User: The target is a bleomycin resistance protein, and the binder is a 65-residue minibinder.

Target sequence: MERAYPILRIDDYEEAKSYYIEFLGFKIDFEWRHAEDFPVYMGVSRGGLALHLSEHLGEPAGRPGAVQLQVENVLDIYEELKSKKSDMTEELIEQAWGSTELKLKDPFENQLTFTSSTPK

Starting binder: MEKLTMTIDENEIMRIRDEDGEVVLEIPLYALSRFHKRLFLNDPEAVKSFMEAVRGRPVELTVEN

Folding the sequences together gives this model.
């Protein structure tokens, strides 16, 4: 089975862990630093979803990343996240072509869109 | 010990291949911090250390031209 690994820029390791691991429920598959003061590079996954996060320390902001993440049931994702952050303003959106989406922005301006087929 | 081969092409895309020649990781170096990009371009031991973290086990890394 083929698998893609989008590489997203992060600007802070602890913020990235809080958002991707604690909030979004990804697990860390690996993390790597060349030396103690170097940026981290990490691989994170949740089920069939996998991302790489590349920390950029002290560099000017670039264009934010955008990814679409297909899941089995985006409503389950929505309910999980809403239970962790009850003031979450993002809502599920049903698209005319038969998918339901949840669009999120991480702390580094990357856009993550969770999608699944709309239930009948 | 897992044997991996690393190449970097003219567009600065790093590819790591297994013993069967299958690409197991591809990283455009421009997606990395400037520190990691310079490091991977100049220090194969850093790439080996990185791949040991990625694979979760010791690796033997060969650099190809």
């Amino acid at each position: 089975m083929e698998r893609a690994y989008p590489i997203l820029r992060i600007d802070d390791y602890e913020e990235a862990k809080s958002y991707y691991i604690e909030f979004l429920g990804f697990k860390i598959d690996f993390e790597w630093r060349h030396a103690e003061d170097f940026p981290v590079y990490m691989g994170v996954s949740r089920g069939g979803l996998a991302l790489h996060l590349s920390e950029h320390l002290g560099e000017p902001a670039g264009r934010p990343g955008a990814v679409q993440l297909q899941v089995e049931n985006v409503l389950d994702i929505y309910e999980e996240l809403k239970s962790k952050k009850s003031d979450m303003t993002e809502e599920l959106i049903e698209q005319a072509w038969g998918s339901t989406e949840l669009k999120l922005k991480d702390p580094f301006e990357n856009q993550l869109t969770f999608t699944s087929s709309t239930p009948k | 010990m897992e044997k991996l081969t690393m190449t970097i092409d003219e567009n600065e895309i790093m590819r790591i291949r297994d013993e069967d020649g299958e690409v197991v990781l591809e990283i455009p170096l421009y997606a990395l911090s400037r520190f990691h990009k310079r490091l991977f371009l100049n220090d194969p031991e850093a790439v080996k250390s990185f791949m040991e973290a990625v694979r979760g086990r010791p690796v033997e890394l060969t650099v190809e031209n």

Where on the target does it sit?

Reply: The site spans strands bearing the target's I7, R9, F30, W32, Y41 and S54, and loops bearing H34, F38, P39 and H56. The binder meets it with two helices and the loop leading into the first. All structures and outcomes here are computed predictions, with nothing measured in a lab.

User: The working design, meaning the best so far, begins as the starting binder. What happens when it takes L25->G + F50->Y?

Reply: The variant scores below it and is dropped. Binder position 25, on a strand, loses a faint touch on the target's H52. In the second helix, tyrosine 50 keeps the target's W32 and Y41 and adds F30. Its hydroxyl may suit that aromatic patch poorly, or glycine may loosen the strand.

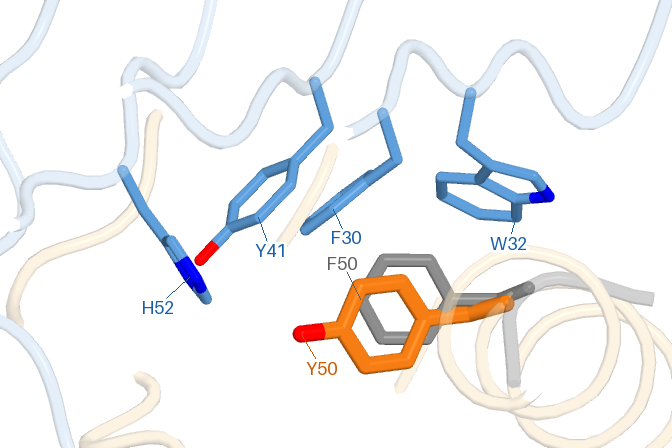
F50->Y beside the target's F30, W32, Y41 and H52, with the old side chain gray, the new one orange and target residues blue. These views use one predicted model apiece and draw its polar contacts as dashes; some don't hold up in repeat predictions, and the text doesn't count them.

User: What about F50->W + V54->A?

Reply: The score is about level, so the working design stays. Tryptophan packs against the target's W32 and Y41 as phenylalanine does, and alanine still reaches the target's F30. These neighbouring second-helix positions seem to tolerate some resizing.

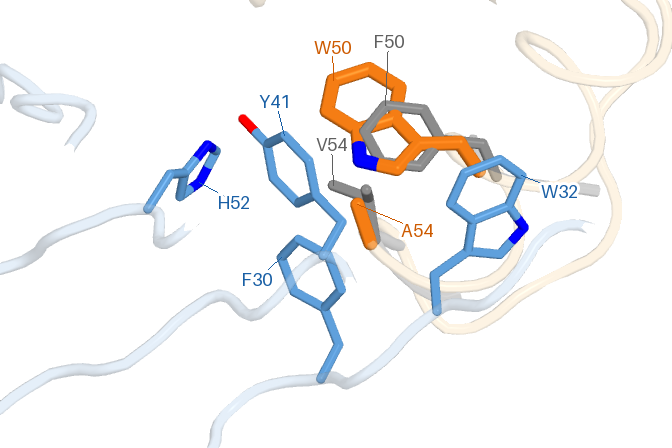
F50->W + V54->A with the target's F30, W32, Y41 and H52.

User: And A31->G + R34->V?

Reply: They make no real difference and are not kept. Binder loop position 31 trades packing on the target's I7 for a backbone hydrogen bond to R9. Valine, in the first helix, only grazes the target's E59, which arginine holds through packing and a backbone hydrogen bond. Gains and losses may cancel.

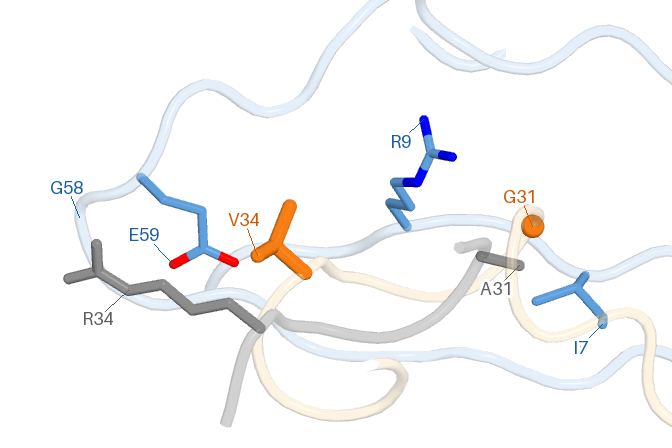
A31->G + R34->V near the target's I7, R9 and E59.

User: How does S49->I do?

Reply: It roughly ties, and serine stays. Isoleucine gives up serine's hydrogen bond and most of its packing with the target's W32, while the binder's L39 gains contact with that ring. The hydroxyl therefore looks dispensable at this stage.

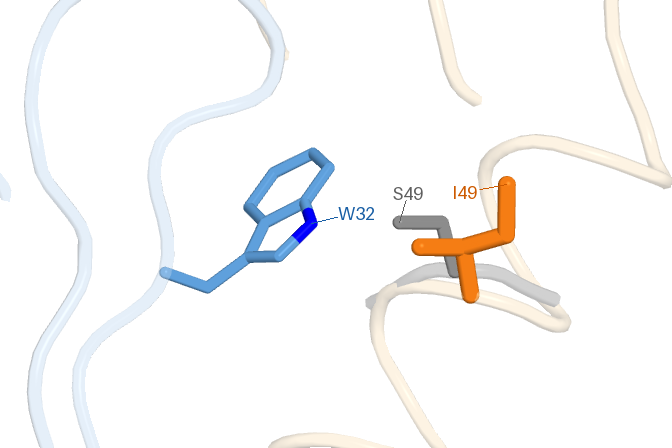
S49->I next to the target's W32.

User: What comes of S33->E + R34->T?

Reply: This step scores below the working design. Binder loop position 33 keeps its contacts with the target's H56 and adds P39 and E59, while threonine hydrogen-bonds to E59. However, the new glutamate puts a negative charge near that acidic residue, and repulsion may outweigh the added contacts.

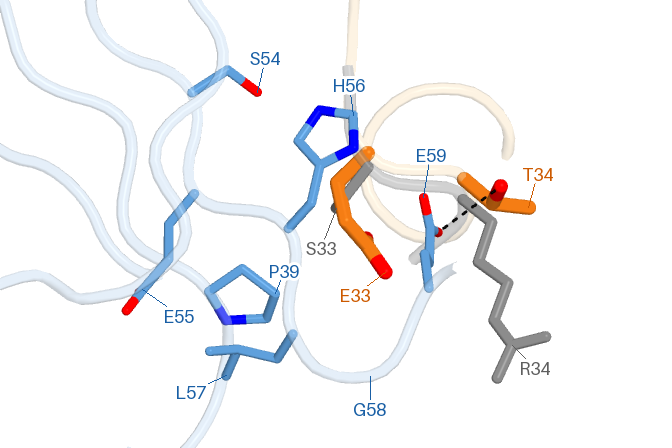
S33->E + R34->T among the target's P39, H56, L57 and E59.

User: And L39->P + S49->P?

Reply: The score falls far below, and no reliable binding arrangement is predicted. The original binder residues rest against the target's H34 and W32, respectively. Proline lacks the backbone NH that helices depend on, so placing one in each helix plausibly distorts the binding face.

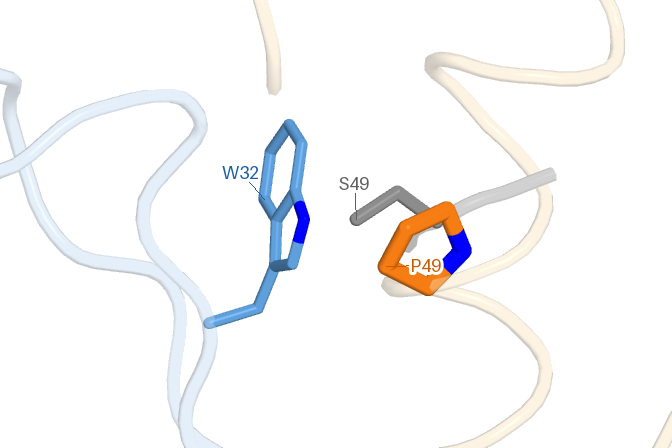
S49->P by the target's W32.

User: What does R17->Y + F50->L do?

Reply: It scores about the same and is set aside. Binder strand position 17 has no lasting target contact with either side chain. Leucine covers the target's W32 and Y41 as phenylalanine does, suggesting that position 50 can work without an aromatic ring.

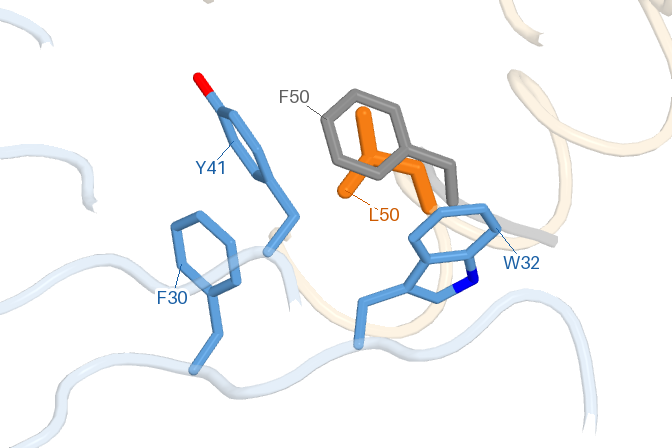
F50->L facing the target's F30, W32 and Y41.

User: How about F35->Y?

Reply: It scores above the working design and is carried forward. This first-helix ring still lies against the target's F38 and P39, and now reaches L57 too. Tyrosine's extra length probably fits this loop surface better. Backbone hydrogen bonds to the target's R9 also appear, but they occur in earlier variants that bring no gain.

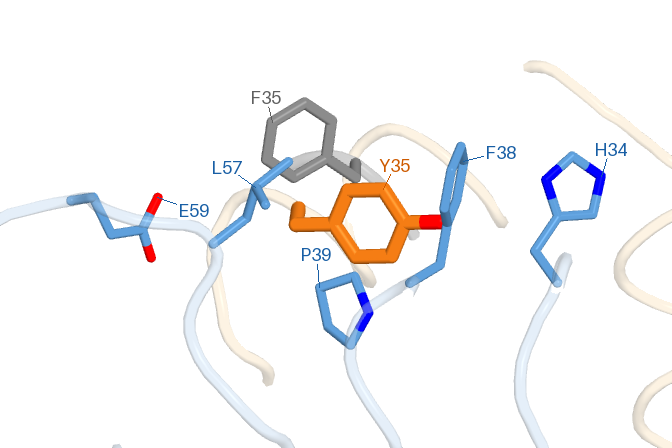
F35->Y with the target's H34, F38, P39, L57 and E59.

User: With Y35 in place, what about D43->S + F50->H?

Reply: That pair lands far below. Binder loop position 43 only brushes the target's H34 either way. Histidine keeps the target's W32 and Y41 but misses F30, which F50 now reaches, and the binder's Y35 loses the target's L57. A polar ring probably suits this patch poorly, though losing the aspartate could also matter.

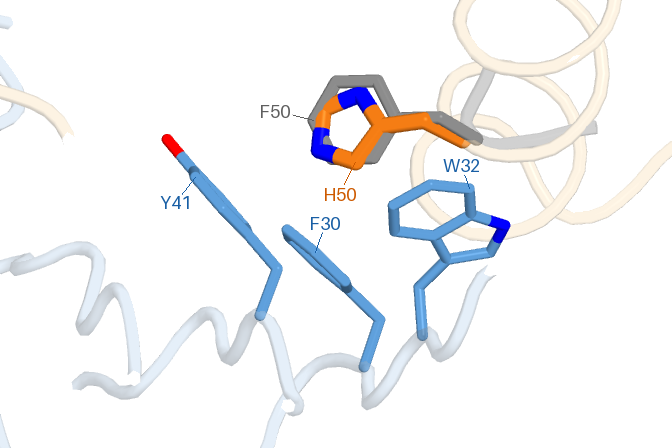
F50->H against the target's F30, W32 and Y41.

User: And L25->F + A53->L?

Reply: The variant scores far below the working design. Binder position 25 moves from the target's Y5 to H52. In the second helix, leucine adds the target's F30 to alanine's contact with W32, but the binder's S49 loses its hold on W32. The bulkier residue may push the helix away.

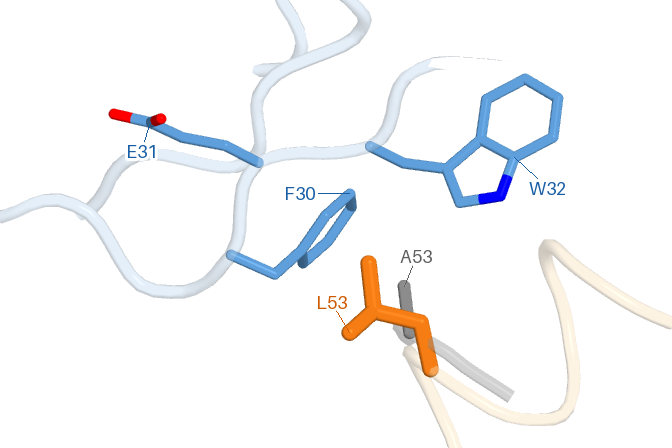
A53->L beside the target's F30, E31 and W32.

User: What happens with L25->R + L32->Y?

Reply: The score drops far below, without a dependable predicted complex. In the working design, the binder's L25 rests on the target's Y5, and its L32 nestles among the target's I7, Y41 and S54. Tyrosine may be too large there, or arginine too polar for the strand contact.

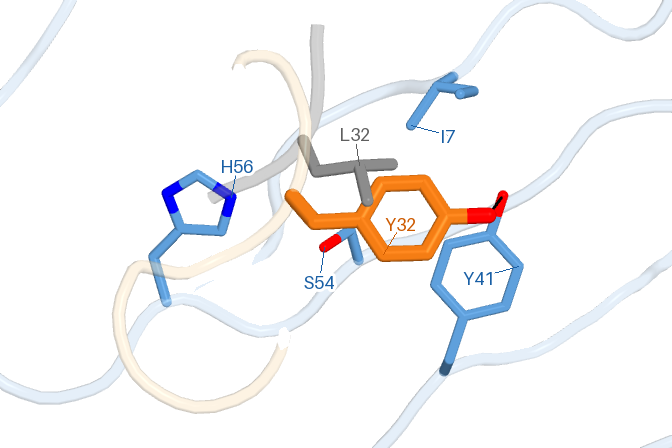
L32->Y amid the target's I7, Y41, S54 and H56.

User: And Y30->D + A31->G?

Reply: Together they score above the working design, and both are kept. These binder loop positions retain their backbone hydrogen bonds to the target's R9, while glycine gives up packing on I7. Aspartate may complement the arginine's positive charge, and glycine may ease the loop's shape. A31->G appeared earlier in a neutral pair, but neither mutation is tested alone.

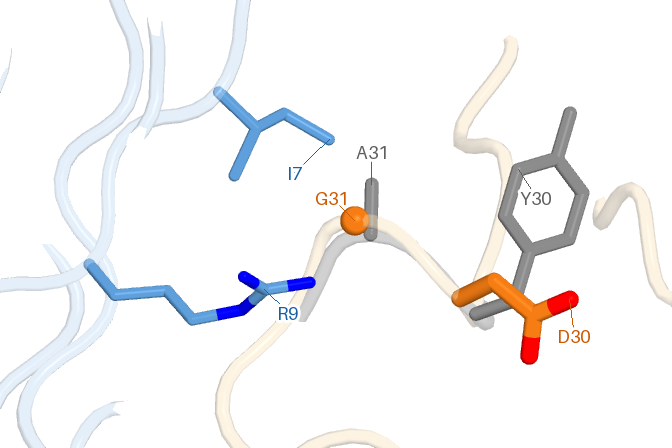
Y30->D + A31->G near the target's I7 and R9.

User: How does F40->Q + A53->D fare?

Reply: It comes in far below, and the binder's placement becomes uncertain. The original residues, one from each helix, both pack against the target's W32. Polar replacements probably fit that broad, greasy ring badly, especially a charged aspartate that would have to shed its water.

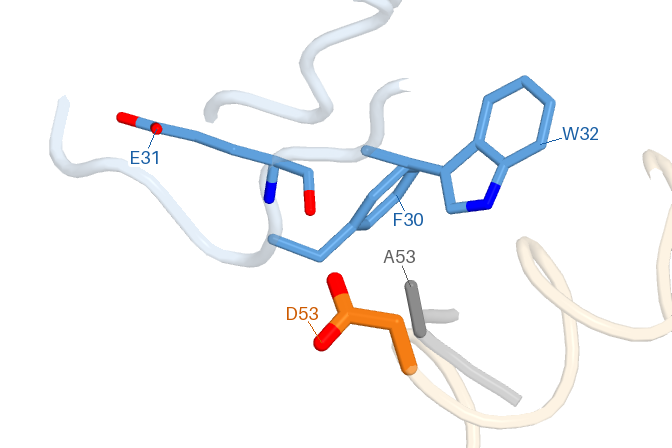
A53->D, laid onto the earlier design's pose, with the target's F30, E31 and W32.

User: What about R34->D + K37->R?

Reply: This step scores above the working design, so both mutations stay. Binder position 34 loses its contacts with the target's E59, and position 37, also in the first helix, has no stable target contact before or after. The binder's L32 gains packing on the target's S54, while two backbone bonds to R9 disappear. These contacts do not clearly explain the gain.

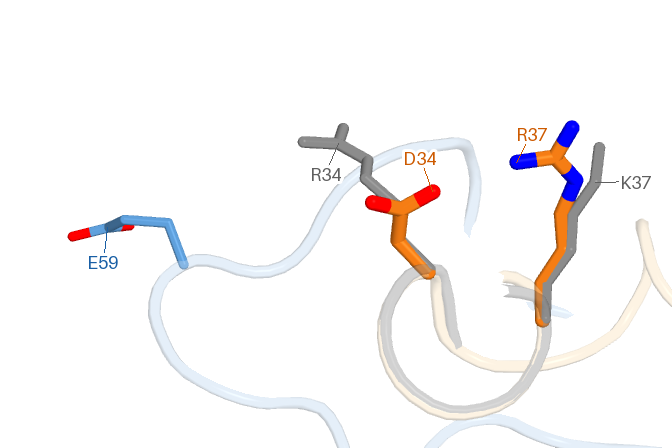
R34->D + K37->R near the target's E59.

User: And H36->W + F40->V?

Reply: The result is far below the working design. In the first helix, histidine packs on the target's P39, Y41 and S54 and hydrogen-bonds to S54. Tryptophan keeps that bond and also reaches the target's W32 and V40, but valine loses phenylalanine's contact with W32. The binder's E26 also loses its backbone bond to the target's R3. Crowding at 36 or a gap at 40 could be responsible.

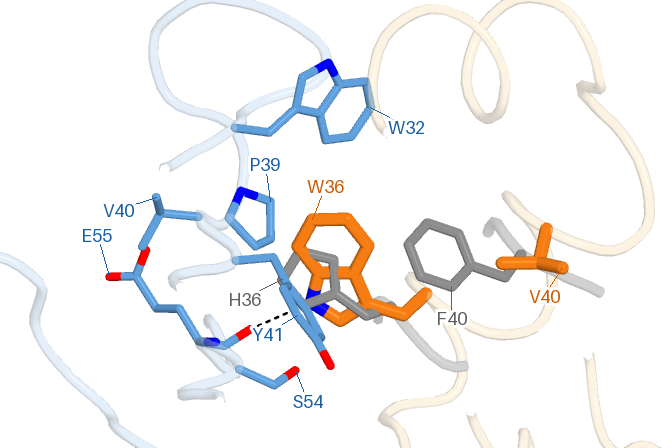
H36->W + F40->V with the target's W32, P39, V40, Y41, S54 and E55.

User: What does E22->Y + L39->V give?

Reply: It scores far below. Binder loop position 22 loses its hydrogen bond to the backbone of the target's M1, and the nearby E26 again loses the target's R3. Valine keeps the target's H34 but no longer reaches W32. New hydrogen bonds to H34 apparently cannot make up for losses at two parts of the interface.

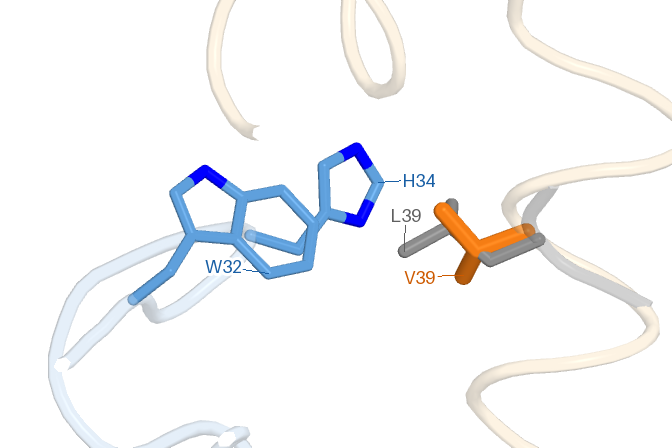
L39->V beside the target's W32 and H34.

User: How about V23->I?

Reply: The score is essentially unchanged, and valine stays. Both side chains pack against the target's E2 from a binder loop, so the extra carbon seems to find nothing more to do.

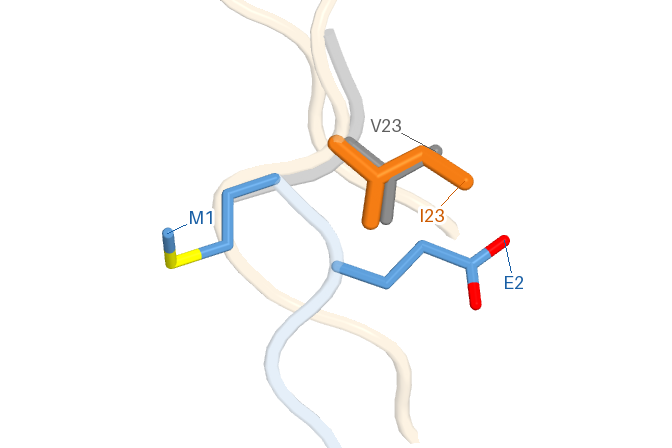
V23->I by the target's M1 and E2.

User: And A46->Y + A53->V?

Reply: They score far below the working design. Both second-helix alanines lie against the target's W32. Tyrosine adds the target's H34 and valine adds F30, yet the binder's S49 loses its backbone bond to W32, as it does with leucine at 53. Larger side chains may prevent the helix from sitting close.

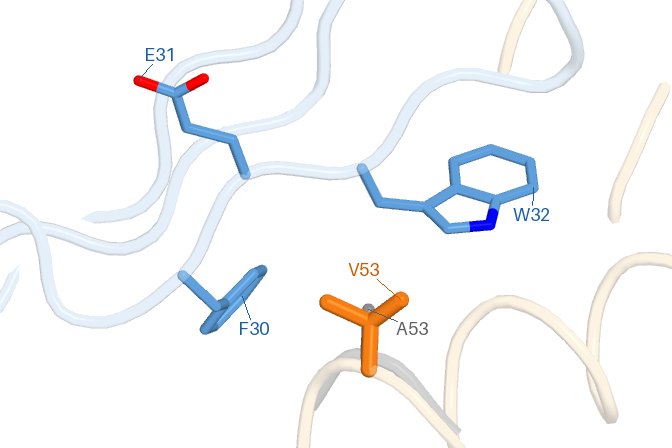
A46->Y + A53->V is represented by A53->V with the target's F30, E31 and W32.

User: Which design comes out best overall?

Reply: The one carrying Y30->D + A31->G + R34->D + F35->Y + K37->R. It scores far above the start, and its interface is predicted with confidence.

Final binder: MEKLTMTIDENEIMRIRDEDGEVVLEIPLDGLSDYHRRLFLNDPEAVKSFMEAVRGRPVELTVEN

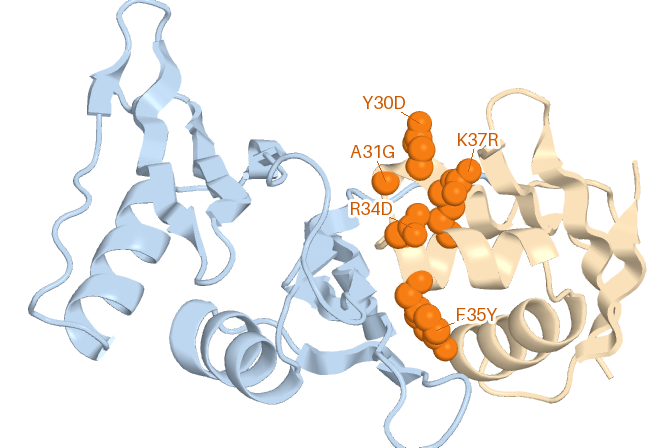
The whole final complex, with the target pale blue, the binder pale orange and side chains that differ from the start as orange spheres.

User: So what does this target want from a binder?

Reply: The predictions favor a close, largely nonpolar fit around the target's W32. The binder's L39 and F40 cover it from one helix, and A46, S49, F50 and A53 from the other. Position 50, which also meets the target's F30 and Y41, appears to want a hydrophobic side chain, with phenylalanine, tryptophan and leucine all tolerated. Positions 46 and 53 seem best kept small.

Nearby, the predictions favor the binder's Y35 against the target's F38, P39 and L57, the only gain traced to a single mutation. They also favor retaining the binder's L32 against the target's I7 and Y41, and its S33 and H36 as hydrogen-bond partners for the target's S54. Binder residues E22, V23, L25 and E26 hold the start of the target chain. The binder pairs D30 with G31 and D34 with R37 both help, for less certain reasons.

The predictions argue against helix prolines, polar or shortened replacements for the large side chains around the target's W32, extra bulk at binder positions 32, 36, 46 and 53, and glutamate at 33. Those warnings come from paired mutations, so the blame on any one position is an inference.